Editing a nanobody against a bacterial acyltransferase

The starting design is a 114-residue nanobody whose three binding loops, CDR1 to CDR3, rest against a strand and neighboring loops of a bacterial acyltransferase.

Target sequence: MVKIRNCVRLVAIFVRYLILTKIYGMEISRTARISFGAKLDKTNPKGIHIGKESFIASGAIILSHDFSRNIHAETYIGTQCFIGVNAVVMCGVRIGDNCVIGAGAIVTKDIPSNCMVVGNPARIIREGINTIKFGQLVNTK

Starting design: QVQLVESGGGLVQAEGSLRLSCLVSGDIGSAYVLGWYRQAPGKQREFVARIYSAGSTDYADSVRGRFTISKDNSKKTLYLQMGSLQPEDTAVYYCRLRTFETYWGQGTQVTVSS

Numbering runs sequentially along each chain, without an antibody scheme. The binder's Tyr52 lies along target residues Ile124 to Glu127, while its Ala31 and Val33 also meet Ile124. Binder Arg50, Arg96 and Arg98 form salt bridges with target Glu127, and binder Phe100 rests on the target's Arg94, Asp110 and Ile111.

All structures and outcomes here are computational predictions, not measurements. Each design edits the template, meaning the best design so far. Residues belong to the binder unless marked as the target's.

1. Q: Do T99Y and F100W weaken the interaction with the target? A: Yes, the predicted interaction is far weaker. In the template, Thr99 grazes target Pro112 and Phe100 sits against the target's loops. The edited binder cannot be placed reliably; two larger side chains may crowd this patch.

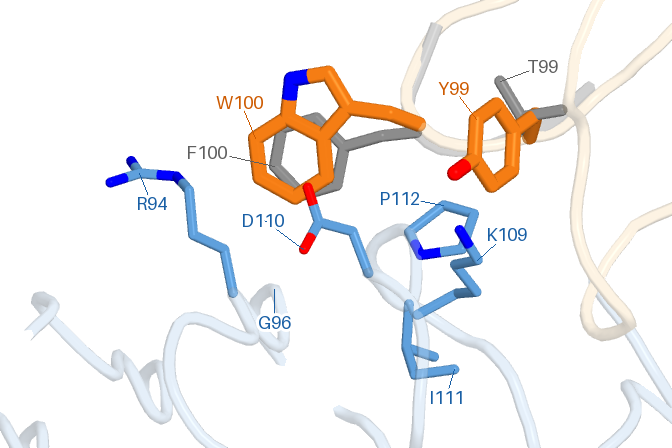
T99Y and F100W near target Arg94, Asp110 and Pro112, with old side chains gray, new ones orange and target residues blue. These views use one predicted model apiece and draw its polar contacts as dashes; the text counts only contacts that most of the models share.

2. Q: Would S30Q, A31L and V33Y be expected to raise or lower binding? A: Lower it greatly, most likely. Ser30 only skims the target, but Ala31 and Val33 lie against target Ile124. With all three enlarged, no dependable pose emerges, suggesting limited room under CDR1.

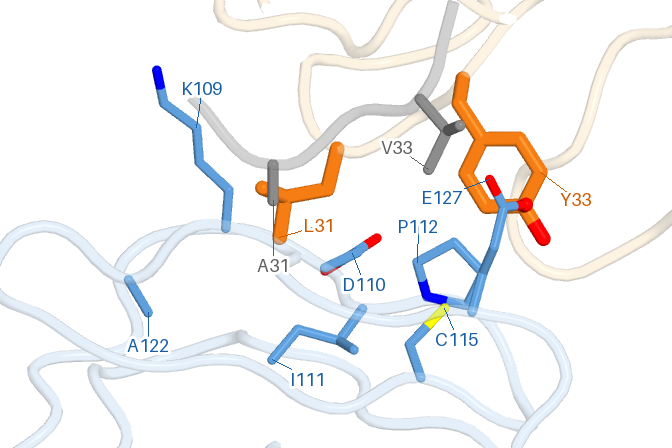
A31L and V33Y near target Asp110, Ala122 and Glu127.

3. Q: How do R96H, R98Q and F100V change binding? A: They severely erode predicted binding. Two arginines that pair with target Glu127 disappear along with the Phe100 ring, and the binder's position becomes uncertain. Lost charge, lost packing or both could be responsible.

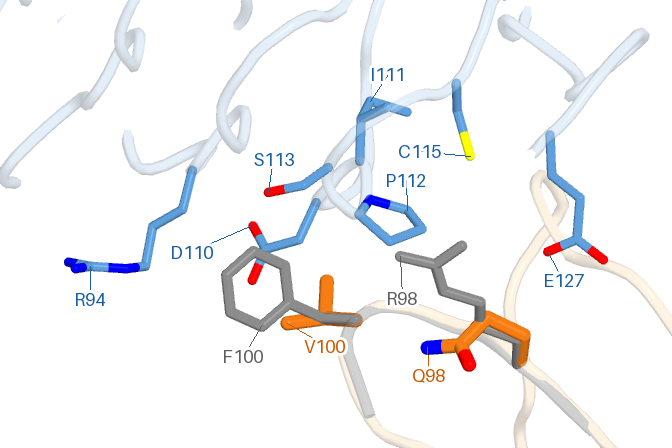
F100V and R98Q overlaid on the template's pose, with target Arg94, Pro112 and Glu127.

4. Q: Does binding survive S53Y, R98L and T99A intact? A: No, it is predicted to weaken sharply. Ser53 and Thr99 contribute little contact, whereas Arg98 touches the target's Pro112, hydrogen-bonds to its Ser113 backbone and pairs with its Glu127. A leucine side chain can make neither polar contact, which may help explain why no clear pose appears.

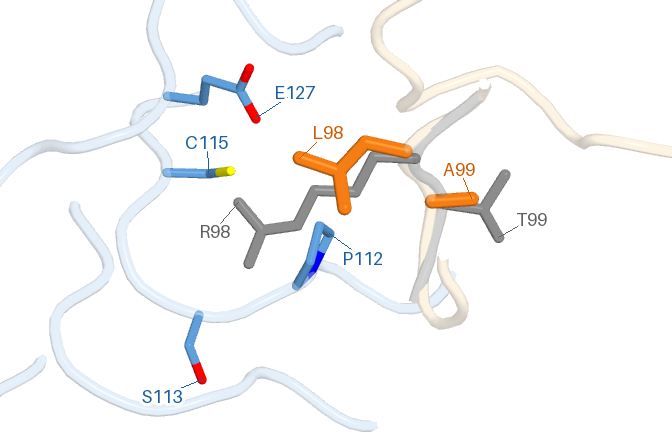
R98L and T99A overlaid on the template's pose, with target Pro112, Ser113 and Glu127.

5. Q: Would A31F, A54Q and T99V compromise the binder's hold? A: Yes, the modelled hold suffers badly. Ala54 and Thr99 only brush the target, while Ala31 sits against target Ile124, where a ring may not fit. No trustworthy pose is available to confirm this.

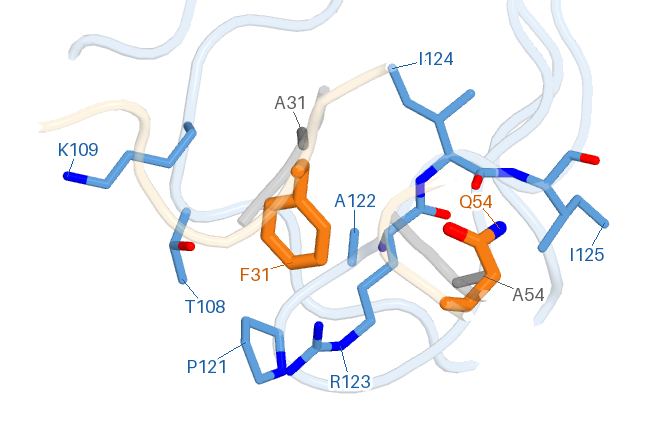
A31F and A54Q overlaid on the template's pose, with target Lys109, Arg123 and Ile124.

6. Q: Do V33R, R96T and F100L weaken the interaction? A: Yes, the computed interaction is much weaker, with no settled pose. The edits remove Arg96's salt bridge to target Glu127, replace the Phe100 ring and put a long, charged chain where Val33 meets target Ile124. Any of these could hurt.

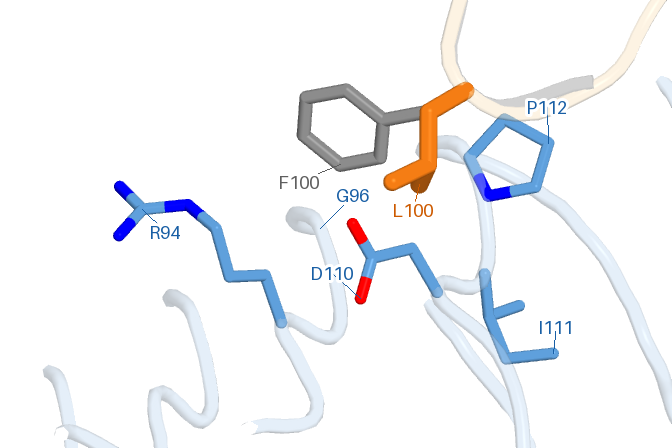
F100L overlaid on the template's pose, with target Arg94, Asp110 and Ile111.

7. Q: Would S53Q and T99A be expected to raise or lower binding? A: Raise it, most likely. Ser53 hardly reaches target Arg123, but the longer Gln53 lies against it. Ala99 grazes target Pro112 just as threonine does. The added reach is a plausible cause, though neither edit is tested alone. This design becomes the template.

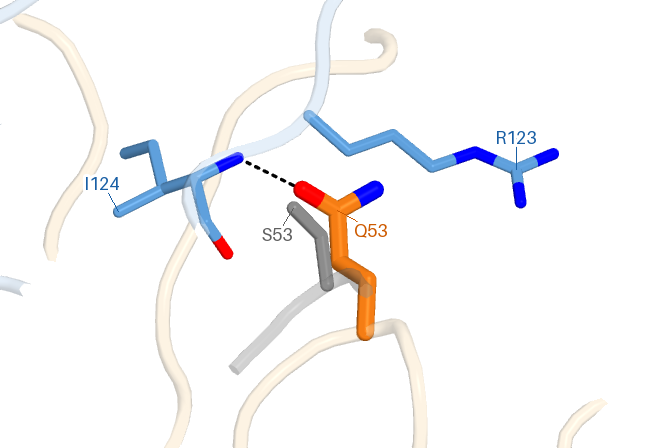
S53Q beside target Arg123 and Ile124.

8. Q: How do S30Y, D58N and A99G change binding? A: They erode predicted binding heavily and leave the placement unresolved. In the template, Ser30 rests on target Pro121, Ala99 skims target Pro112 and Asp58 has no lasting contact. Tyrosine may crowd CDR1, or glycine may loosen CDR3.

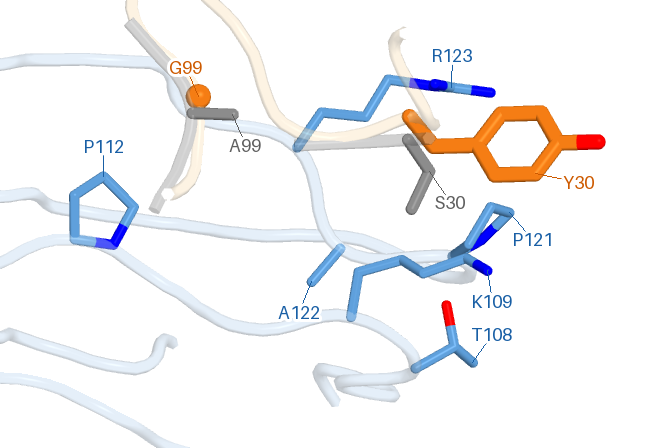
S30Y and A99G near target Lys109, Pro112 and Pro121.

9. Q: Does binding survive Y32E, Q53D and R98K intact? A: Yes, and it is predicted to improve. Asp53 keeps the contact with target Arg123 and adds a salt bridge, while position 32 still only brushes target Ile124. Lys98 stays on target Pro112 but gives up the bonds to target Ser113 and Glu127. Elsewhere, target Asp110 gains contact with Ser30 and a backbone hydrogen bond with Ala31, Phe100 trades target Asp110 for Gly96, and Tyr52 loses a hydrogen bond to target Glu127. The gains apparently outweigh the losses, and all three edits are carried forward.

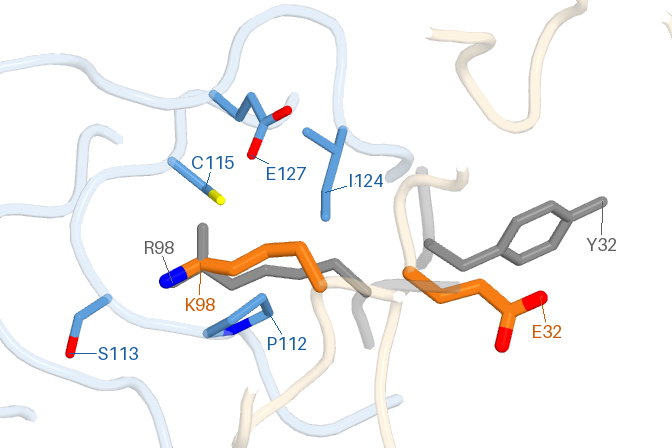
R98K and Y32E near target Pro112, Ile124 and Glu127.

10. Q: Would G29S, E32Y and D58P compromise the hold? A: Unlikely; the modelled hold tightens. Contacts at the edited positions do not explain this, staying marginal at 29 and 32 and absent at 58. The effect may be indirect, as Tyr52 regains its hydrogen bond to the target's Glu127 backbone and Phe100 picks up target Asp110 and Pro112. This design is the new template.

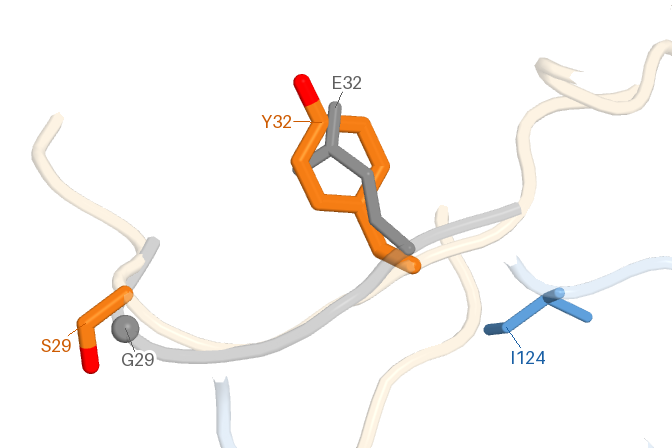
G29S and E32Y with target Ile124.

11. Q: Do S29G, S30T and A99L weaken the interaction? A: Yes, the predicted loss is large, and no reliable pose remains. Ser29 and Ala99 sit at the fringe, but Ser30 lies against target Asp110. A branched threonine there, or a bulkier leucine near target Pro112, may disturb the fit.

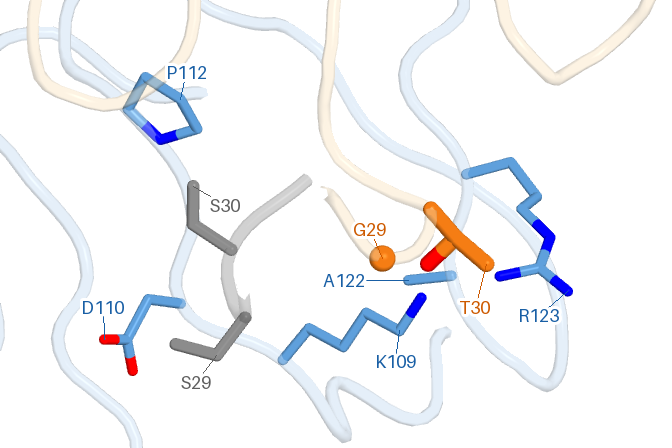
S30T and S29G overlaid on the template's pose, with target Lys109 and Asp110.

12. Q: Would V33A, R50L and Y52V be expected to raise or lower binding? A: Lower it by a wide margin. All three original residues meet target Glu127: Val33 by packing, Arg50 through a salt bridge and Tyr52 as it lies along the strand. The design has no convincing pose, probably because shorter, nonpolar side chains cannot replace those contacts.

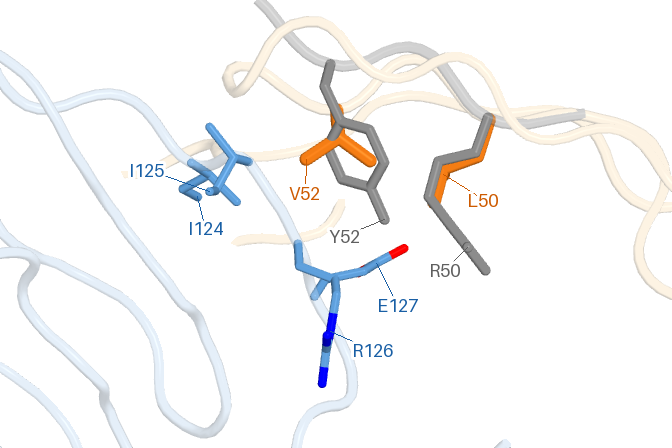
Y52V and R50L overlaid on the template's pose, with target Ile124 to Glu127.

13. Q: How do D53Y and A54D change binding? A: They strongly erode predicted binding. Tyr53 stays on target Arg123 and adds a backbone hydrogen bond to target Ile124. Where Ala54 only grazes target Ile125, Asp54 presses against it and pairs with target Arg126, which also bonds to Ser56. Tyr52, however, loses target Ile124. These changes are mostly gains and do not readily explain the drop.

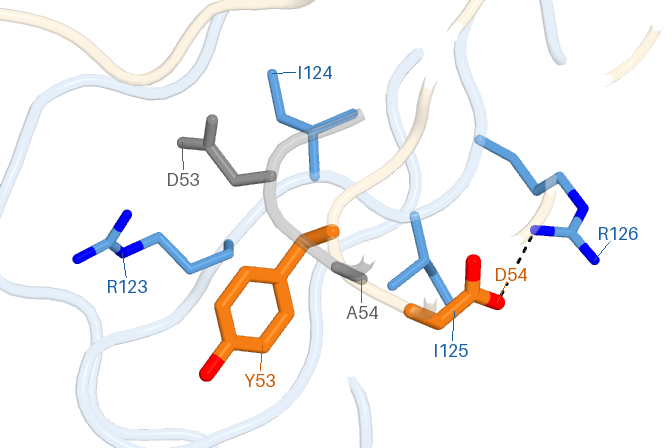
D53Y and A54D beside target Arg123 to Arg126.

14. Q: Does binding survive Y32D, A54S and F100Y intact? A: No, computed binding falls steeply and the pose is uncertain. Tyr32 and Ala54 make only glancing contact, while Phe100 nestles among target Arg94, Gly96 and Asp110 to Pro112. An added hydroxyl may fit poorly there, though the new charge at 32 could also matter.

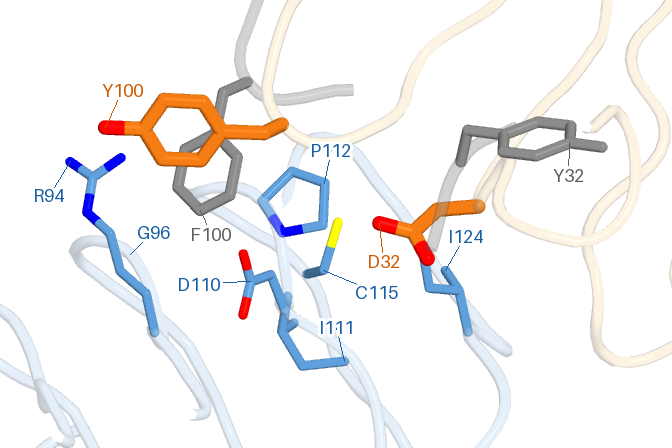
F100Y and Y32D overlaid on the template's pose, with target Arg94, Asp110 and Ile124.

15. Q: Would S30N, Y32F and F100M compromise the hold? A: Yes, the predicted hold is far poorer. Asn30 still meets target Asp110, and Phe32 still brushes target Ile124. Met100 keeps most of phenylalanine's partners but loses target Gly96. A flexible chain may fill this site less well than a flat ring, although so small a contact change is an incomplete explanation.

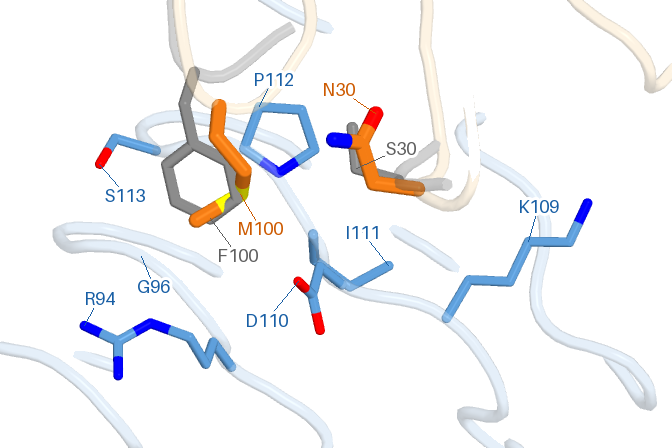
F100M and S30N near target Arg94, Gly96 and Asp110.

16. Q: Do V33M, Y52I and D53Q weaken the interaction? A: Yes, the modelled interaction weakens greatly, leaving no clear placement. Gln53 removes the negative charge beside target Arg123 but is tolerated in design 7. Suspicion therefore falls more on losing Tyr52's ring and hydrogen bond, or on lengthening Val33 against target Ile124.

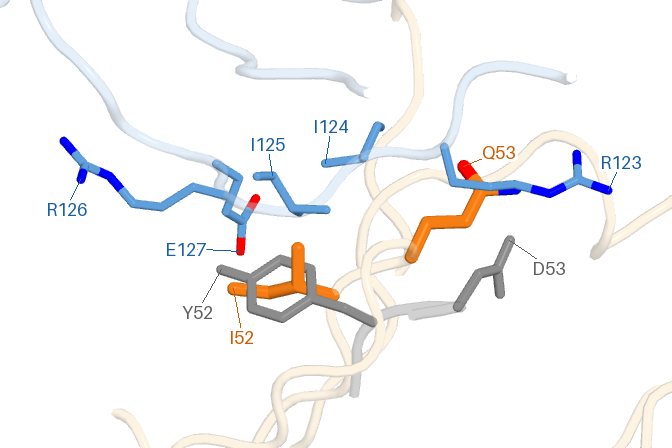
Y52I and D53Q overlaid on the template's pose, with target Arg123 to Glu127.

17. Q: Would A54G, R96K and F100Y be expected to raise or lower binding? A: Lower it sharply, with no dependable pose. Ala54 scarcely touches the target. Lysine keeps Arg96's charge but may not reproduce its pairing with target Glu127, and tyrosine again brings a hydroxyl into Phe100's site. Their effects cannot be separated.

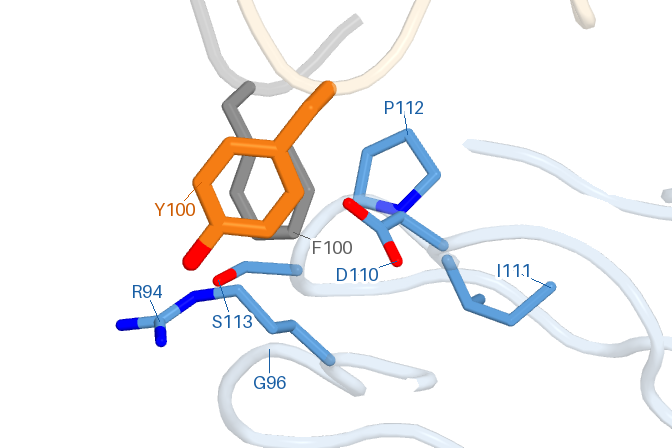
F100Y near target Arg94, Gly96 and Asp110 to Ser113.

18. Q: How do A31Q, V33Q and F100Y change binding? A: They erode predicted binding severely, and the binder cannot be placed with confidence. Longer, polar glutamines replace two small residues on hydrophobic target Ile124. That mismatch, the hydroxyl at position 100 or both may be responsible.

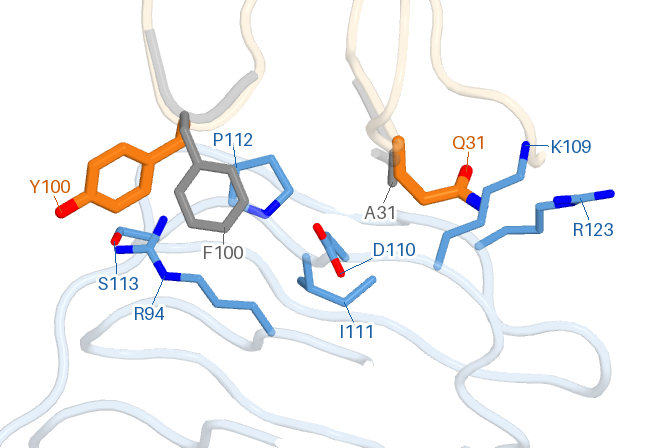
F100Y and A31Q overlaid on the template's pose, with target Arg94, Asp110 and Arg123.

The best design overall is design 10, which differs from the start by G29S, S53D, D58P, R98K and T99A. It is predicted to bind far better than the starting design, with moderate confidence in the modelled interface.

Final sequence: QVQLVESGGGLVQAEGSLRLSCLVSGDISSAYVLGWYRQAPGKQREFVARIYDAGSTPYADSVRGRFTISKDNSKKTLYLQMGSLQPEDTAVYYCRLKAFETYWGQGTQVTVSS

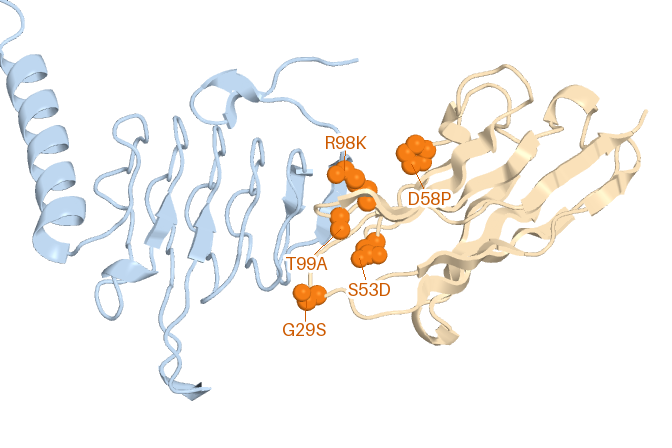
The final complex, with the target pale blue, the binder pale orange and side chains that differ from the start as orange spheres.

Along the target's strand, the predictions favor tyrosine at binder position 52, small residues at 31 and 33 against target Ile124, and arginines at 50 and 96 paired with target Glu127. Position 98 can do without that salt bridge when it is lysine. Aspartate or glutamine at 53 suits target Arg123, though the final Asp53 packs there without a salt bridge. Against the target's loops, they favor phenylalanine at 100 and serine at 30, with Ala31's backbone bonded to target Asp110.

The predictions argue against enlarging positions 30, 31 and 33, replacing Tyr52 or Phe100, or removing Arg50 or Arg96. Extra contacts alone do not ensure better predicted binding. Because every design combines edits, each of these preferences remains an inference.